The target is a thioredoxin family protein from Nocardioides, possibly a single domain of the full protein. The site is a patch of strand and loop beside the helix near the end of its chain.

Target sequence: MTLGLVRPTTDDDFTDVVLGAAGPVLVAFHAGASAPPYVDDLAYDAPWLTCVRLDADRWPRTPAAYRVLRLPTVLVFAGGEPVLTLDGGQPLVTVRRLLDALR

The binder is a 123-residue nanobody with the starting sequence: QVKLEESGGGSVQAGGSLRLSCAASGHISRINVMGWFRQVPGKEREGVARIYGRRGNTWYADSVRDRFTISQDNAKNTVYLQMNSLKLEDTAIYYCTLIDNDPGSPPGATVVWGQGTQVTVSS

This is the structural model for those sequences.
């Protein structure tokens, strides 16, 4: 179930959408249709958090710039830099507790 | 294991100033975020200020912008919150926080919270 709350970002708009954002931005780097299961839940439950996804097969420059070596990988950006690396197997409660420190 | 030690809280009259300190001990990666939250009993915690350790960029809640300044001393793993022009509504328990992001070590990132220090502003 995709609610449309996790918007795509690309190599061409990443700076404006992610680095230029006023608040924290969660970026799910993925290949094809797969993303960590908690990303849709966070987008629904955490309206203070901007959630985007980037297809690393199509947009390889940004993953390379941030040394994203495994897919899926989730990075949280704040203040123009990556501040959290989240792994796709973490329980949602753990992910929410980490994100609370950026709210 | 990282520990946070807060100090500098207390009572002050409105319009006055206080400086909070938070010293981190233990291993801290260069990719980290330190900051301050505050909580009024019966309300949810709210973010006050953060400093992003790699570049030193800062963030402030609108309610404290231009009155509070966060800074860091990397040699001592310490952050400071200078609170000027204090108002009655700044009365709260202030918590230091640390996000330590080490993508090479599972689980990748951890968050540590201080025990809290009381700030009381009176008229």
């Amino acid at each position: 179930m995709t609610l449309g709350l996790v918007r795509p970002t690309t190599d061409d708009d990443f700076t404006d959408v992610v680095l230029g954002a006023a608040g924290p931005v969660l970026v799910a780097f993925h290949a094809g249709a797969s993303a960590p299961p908690y990303v849709d839940d966070l987008a629904y439950d955490a309206p203070w958090l901007t959630c985007v996804r980037l297809d690393a097969d199509r947009w390889p420059r940004t993953p390379a710039a941030y040394r994203v070596l495994r897919l899926p990988t989730v990075l949280v950006f704040a203040g123009g830099e990556p501040v959290l690396t989240l792994d796709g197997g973490q329980p949602l409660v753990t992910v929410r507790r980490l994100l609370d420190a950026l709210r | 294991q990282v520990k946070l030690e807060e100090s500098g809280g207390g009572s002050v009259q409105a319009g006055g100033s206080l400086r909070l300190s938070c010293a981190a001990s233990g291993h801290i990666s260069r990719i980290n975020v330190m900051g301050w939250f505050r909580q009024v009993p019966g309300k949810e915690r709210e973010g006050v200020a953060r400093i992003y350790g790699r570049r030193g960029n800062t963030w402030y809640a609108d309610s404290v912008r231009d009155r509070f300044t966060i800074s860091q001393d990397n040699a001592k793993n310490t952050v400071y919150l200078q609170m000027n022009s204090l108002k009655l509504e700044d009365t709260a328990i202030y918590y230091c926080t640390l996000i330590d992001n080490d993508p090479g070590s599972p689980p990748g990132a951890t968050v540590v919270w201080g025990q809290g220090t009381q700030v009381t502003v009176s008229s």

Residues are numbered sequentially along each chain, not by an antibody scheme, and every substitution is in the binder. All structures and changes in binding are computed, and none has been checked by experiment.

At the start, the binder's CDR2 meets the target around Ala78 to Glu81 and at the chain's end. CDR1 and CDR3 cover the target's strand from Val83 to Thr85, while CDR3 and the framework residues Phe37 and Trp113 lie against its helix.

As a result of V111I, predicted affinity toward the target is lost. In CDR3, valine and isoleucine both rest against Leu98 and Ala101 of the target's helix. The extra methyl group finds no new partner, and the contacts alone do not explain the decline.

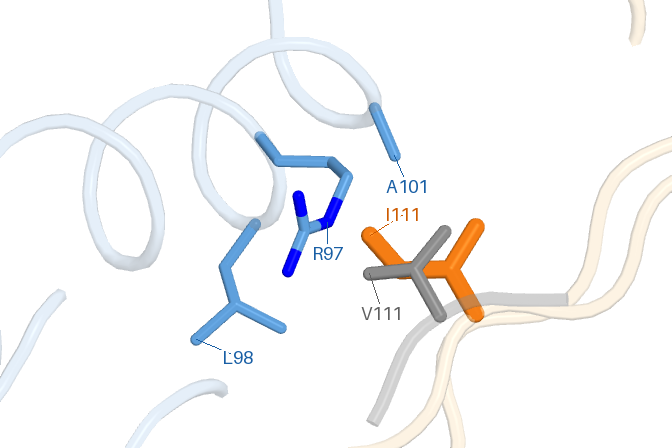
V111I beside target Arg97, Leu98 and Ala101, with the old side chain gray, the new one orange and target residues blue. In every panel, a dashed line is a polar contact in that particular model; the text counts only contacts that most of the models share.

The N101F mutant is predicted to bind the target worse. Asn101 in CDR3 lies against target Val83 and Leu84 and hydrogen bonds to both the backbone and side chain of Thr85. Phenylalanine cannot make these bonds and keeps only Val83. The pose shifts, and binder residues 33, 57 and 99 each lose a contact, suggesting that a small polar group helps hold the loop against the strand.

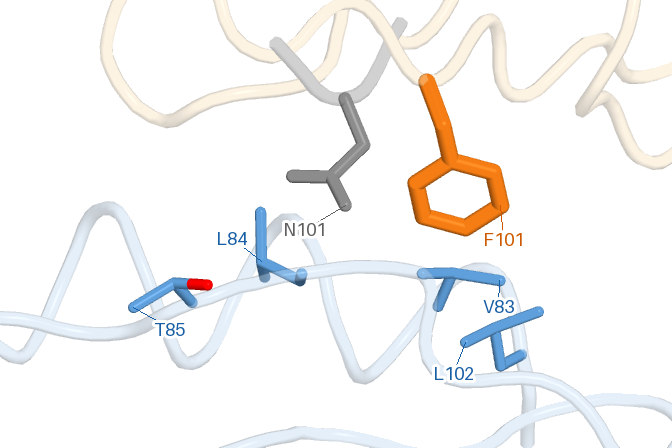
N101F with target Val83, Leu84, Thr85 and Leu102.

Together, R50S and V111P appear to impair modelled binding severely. Arg50 in CDR2 normally leans on target Leu102 and hydrogen bonds to the backbone of Leu102 and Arg103. Serine is much shorter, and proline constrains the CDR3 backbone where it faces the helix. The mutant cannot be placed reliably, and either substitution could be responsible.

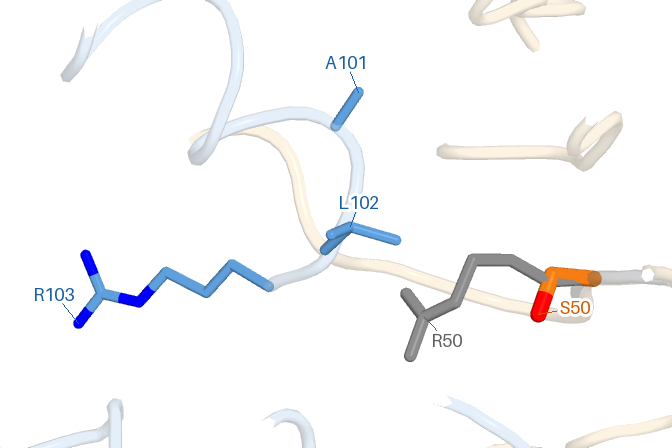
R50S laid onto the earlier pose, near target Ala101, Leu102 and Arg103.

R50Y, R54Y and N57G in combination likely disfavor complex formation, by a large predicted margin. All three sit in CDR2. They replace the arginine that grips the target's chain end, the arginine lying on target Glu81 and the asparagine bonded to the backbone of target Gly79. No convincing complex emerges, and their effects cannot be separated.

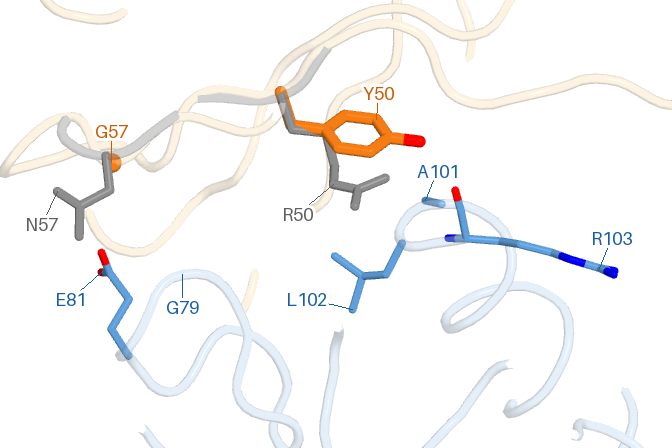
R50Y and N57G laid onto the earlier pose, with target Gly79, Glu81 and Ala101 to Arg103.

With R55Y and I99V, the design loses predicted affinity. Tyrosine in CDR2 settles against target Glu81, which Arg55 only grazes. In CDR3, Ile99 reaches target Leu84, Ala101 and Leu102, whereas the shorter valine keeps only Leu84. Poorer filling of this hydrophobic patch is a plausible cause, although the loss of a positive charge near Glu81 may also matter.

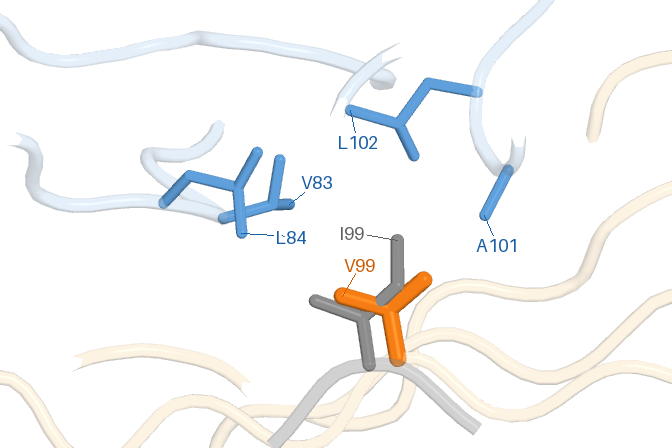
I99V with target Val83, Leu84, Ala101 and Leu102.

The N57T mutant is expected to bind about as well as the best design so far. Threonine rests against target Gly79 in place of asparagine's hydrogen bond to that backbone, while binder Arg55 gains a bond to the backbone of target Gly80. The changes may offset each other, and the substitution is not kept.

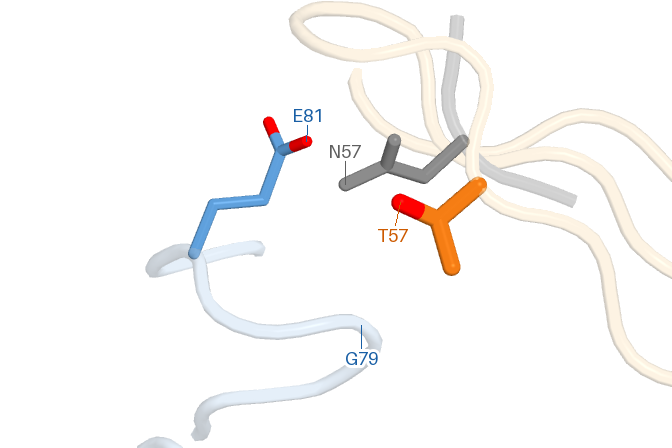
N57T beside target Gly79 and Glu81.

R50Q appears to impair predicted binding greatly, leaving no dependable pose. This substitution isolates position 50. Glutamine can donate hydrogen bonds, but it is shorter than arginine and uncharged. Arginine's reach and guanidinium group probably suit the exposed backbone oxygens of target Leu102 and Arg103.

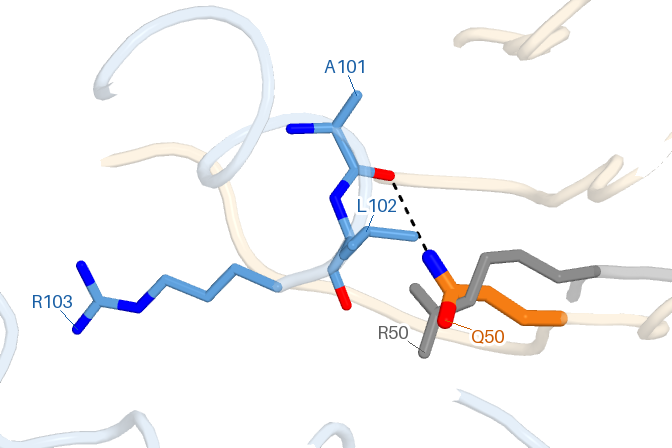
R50Q near target Ala101, Leu102 and Arg103.

N101D likely favors complex formation in the model, and this mutant becomes the best design so far. Aspartate, similar in shape to asparagine, keeps both hydrogen bonds to target Thr85 and the contact with Leu84, but gives up Val83. Asn32 in CDR1 now bonds to the backbone of target Val83. That added bond, or a stronger interaction between the carboxylate and Thr85, may account for the gain.

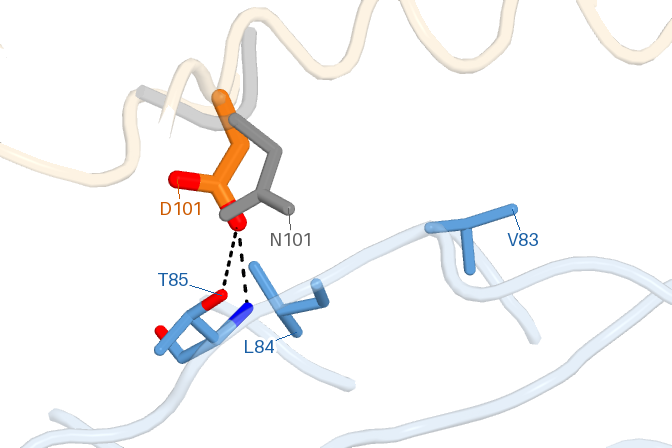
N101D with target Val83, Leu84 and Thr85.

As a result of N32V, R50P and Y52D, much of the predicted affinity is lost. Valine lacks the amide of binder Asn32, which bonds to target Val83, and proline offers no donor to the target's chain end. Aspartate replaces the CDR2 ring that covers target Ala78 and Gly79. With three contact points altered and no trustworthy pose, no single cause can be assigned.

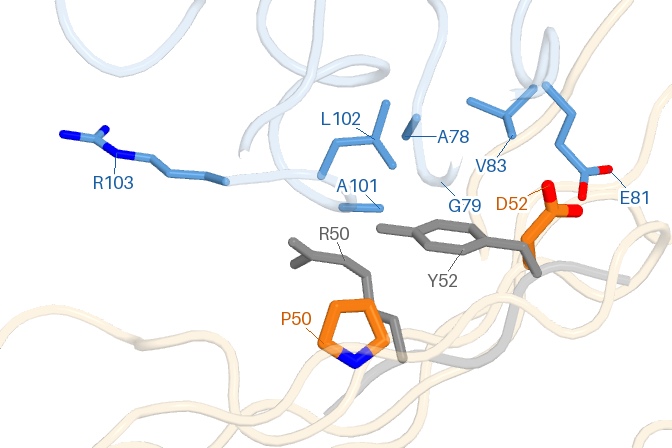
Y52D and R50P laid onto the earlier pose, with target Ala78, Gly79, Glu81, Val83 and Ala101 to Arg103.

The mutant carrying I99L and D101N is predicted to bind the target better, and both substitutions are carried forward. Leucine keeps target Leu102 and trades Ala101 for Leu98, while the restored asparagine holds Thr85 and regains Val83. Binder Ile31, Val33 and Arg55 pick up target Val83, Leu102 and Glu81, respectively, although binder Asn32 leaves Val83 and Phe37 leaves Arg103. This design differs from the start only by I99L, so leucine earns the gain over the start, perhaps because its branching fits the helix face better.

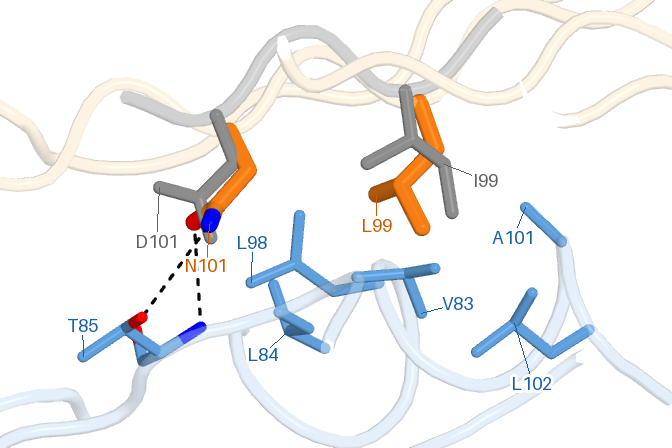
I99L and D101N with target Val83 to Thr85, Leu98, Ala101 and Leu102.

V33A, Y52L and R55E together appear to weaken computed binding sharply. Alanine shortens the CDR1 side chain that bridges target Val83 and Leu102, leucine removes the ring over target Ala78 and Gly79, and glutamate brings a like charge next to target Glu81. Each could hurt, but the binder's placement is too uncertain to say which does.

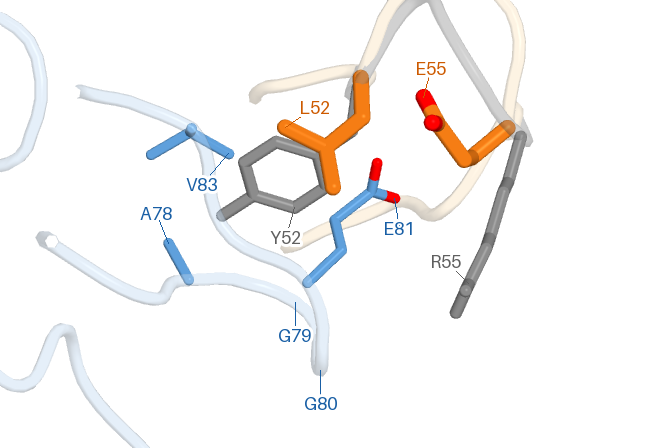
Y52L and R55E laid onto the earlier pose, with target Ala78 to Glu81 and Val83.

R50N with P103E is predicted to disfavor complex formation strongly, and no credible pose results. Asparagine probably falls short of the target backbone that Arg50 reaches, in line with the glutamine result. Glutamate also replaces a rigid CDR3 proline resting on target Thr85, and its share of the loss is unknown.

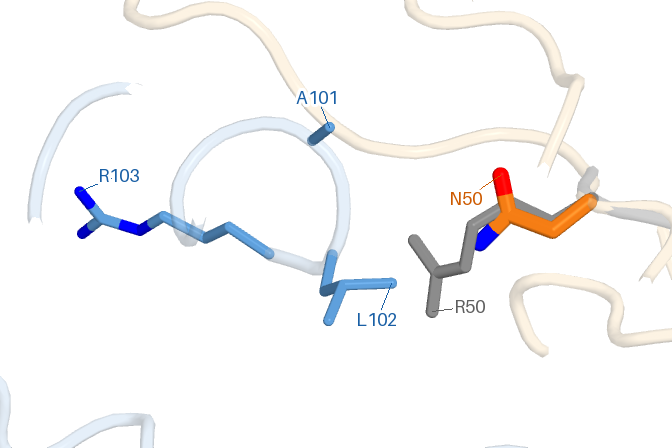
R50N laid onto the earlier pose, near target Ala101, Leu102 and Arg103.

Y52E costs the design a great deal of predicted affinity, with no well-defined complex remaining. Here the tyrosine is changed alone. Its flat ring seems well suited to target Ala78 and Gly79, which have little or no side chain to get in the way. Glutamate offers less surface and adds negative charge near target Glu81.

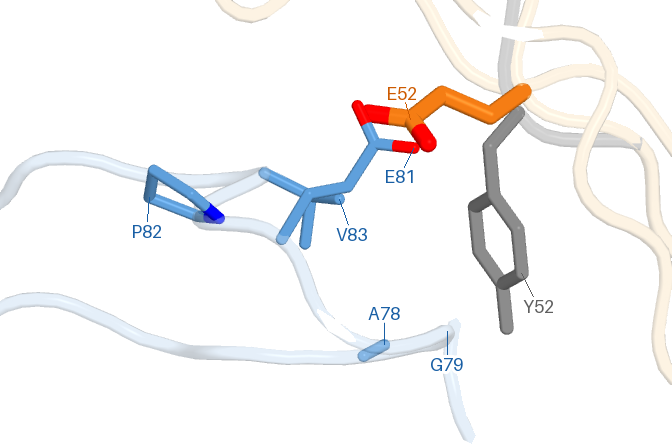
Y52E laid onto the earlier pose, with target Ala78, Gly79, Glu81, Pro82 and Val83.

The P107S mutant is modelled to bind about as well, and is set aside. Pro107 in CDR3 has no lasting contact, and serine only brushes target Asp87 and Gln90. Binder Asn32, Leu99 and Pro106 gain contacts along the target's strand, but binder Ile31 and Asn101 lose Val83, and Asn101 drops a hydrogen bond to Thr85. These exchanges seem to balance.

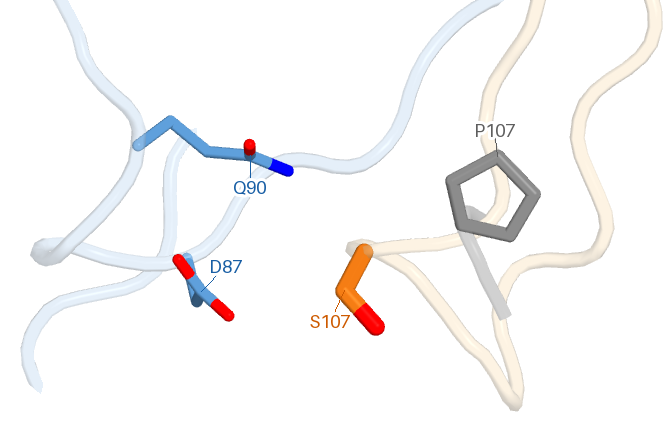
P107S near target Asp87 and Gln90.

N57T, now made on the design containing Leu99, appears to improve predicted binding and joins the best design so far. Threonine gives up the hydrogen bond to the backbone of target Gly79 and only skims Gly79 and Glu81, so the contacts do not explain the gain. The same substitution was neutral earlier, suggesting that its effect depends on the rest of the binder.

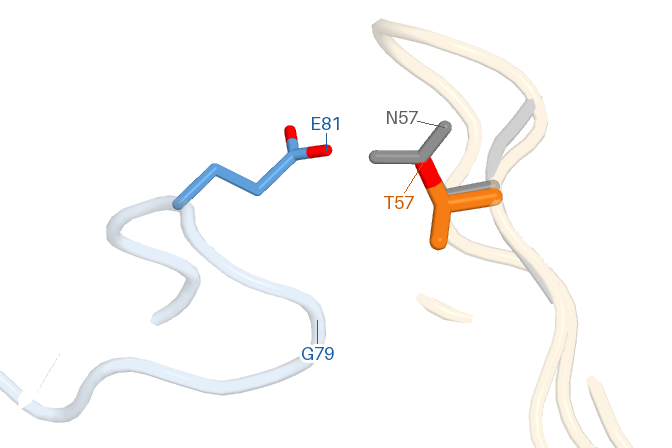
N57T next to target Gly79 and Glu81.

R50I likely disfavors complex formation, with a steep predicted loss and no reliable placement. Isoleucine might preserve some nonpolar contact with target Leu102, but its side chain cannot hydrogen bond to the backbone there. Hydrophobic bulk seems no better a replacement for arginine than a neutral amide.

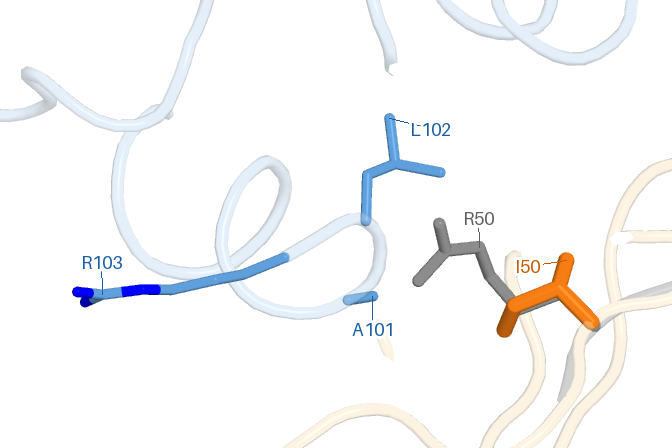
R50I laid onto the earlier pose, near target Ala101, Leu102 and Arg103.

As a result of I31V, D100Q and P107T, predicted affinity is gained, and all three are kept. In CDR1, valine maintains isoleucine's contact with target Val83. In CDR3, neither old residue has a stable partner, whereas glutamine lightly touches target Leu84 and threonine sits against Gln90 and Thr94. Binder Asn101 and Ala109 also gain packing on target Thr85 and Leu84, respectively. The broader CDR3 footprint may explain the gain, but no substitution can be credited alone.

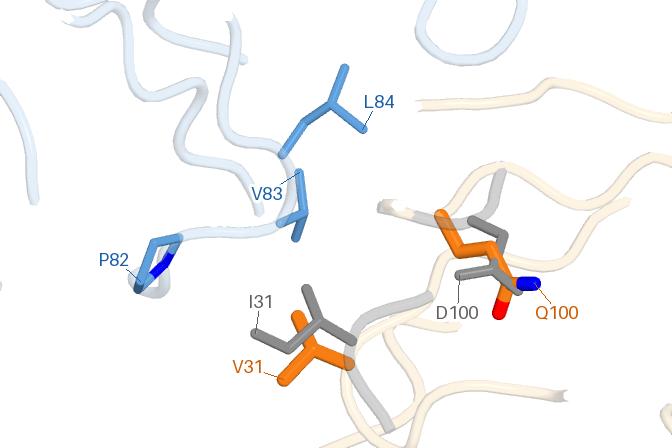
I31V and D100Q with target Pro82, Val83 and Leu84.

The Y52D mutant is predicted to bind the target far worse. The ring over target Ala78 and Gly79 is gone, and the binder adopts a different pose in which aspartate forms a salt bridge with target Arg96. That ion pair apparently cannot make up for the original interface. As with glutamate, a carboxylate seems a poor replacement for the aromatic ring.

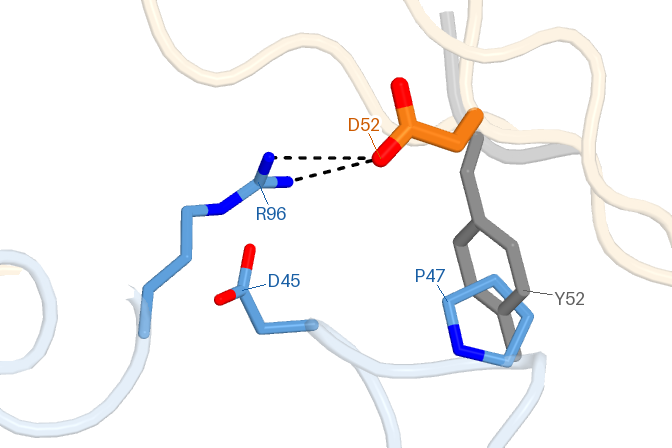
Y52D with the old binder laid onto the new pose, near target Asp45, Pro47 and Arg96.

The best design overall carries I31V, N57T, I99L, D100Q and P107T. It is predicted to bind far better than the start, and its interface is modelled with confidence.

Final sequence: QVKLEESGGGSVQAGGSLRLSCAASGHISRVNVMGWFRQVPGKEREGVARIYGRRGTTWYADSVRDRFTISQDNAKNTVYLQMNSLKLEDTAIYYCTLLQNDPGSPTGATVVWGQGTQVTVSS

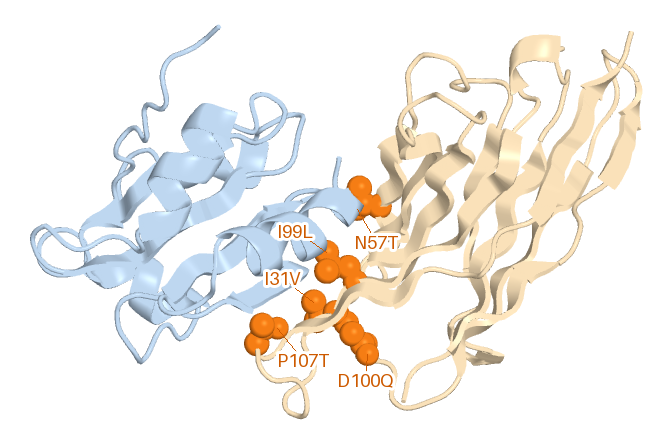
The whole final complex, with the target pale blue, the binder pale orange and side chains that differ from the start as orange spheres.

For this target, the predictions favor a binder anchored by two CDR2 residues: arginine at 50, bonding to the backbone of target Leu102 and Arg103, and tyrosine at 52, covering target Ala78 and Gly79. Every mutant that replaces either fares far worse, so neutral replacements at 50 and acidic ones at 52 are especially to be avoided. Binder position 101 calls for a small hydrogen-bonding side chain, asparagine or aspartate, facing target Thr85, and phenylalanine is disfavored there.

Between these anchors, the predictions favor close nonpolar packing. Leucine at binder position 99 spans target Leu84, Leu98, Ala101 and Leu102, valines at 31 and 33 cover target Val83, and binder Phe37 and Ala109 add contact with the helix. At binder position 111, valine is preferred to the larger isoleucine. The edges are more tolerant, accepting threonine at binder position 57 and, as part of a combined change, glutamine at 100 and threonine at 107, the latter extending the interface to target Gln90 and Thr94.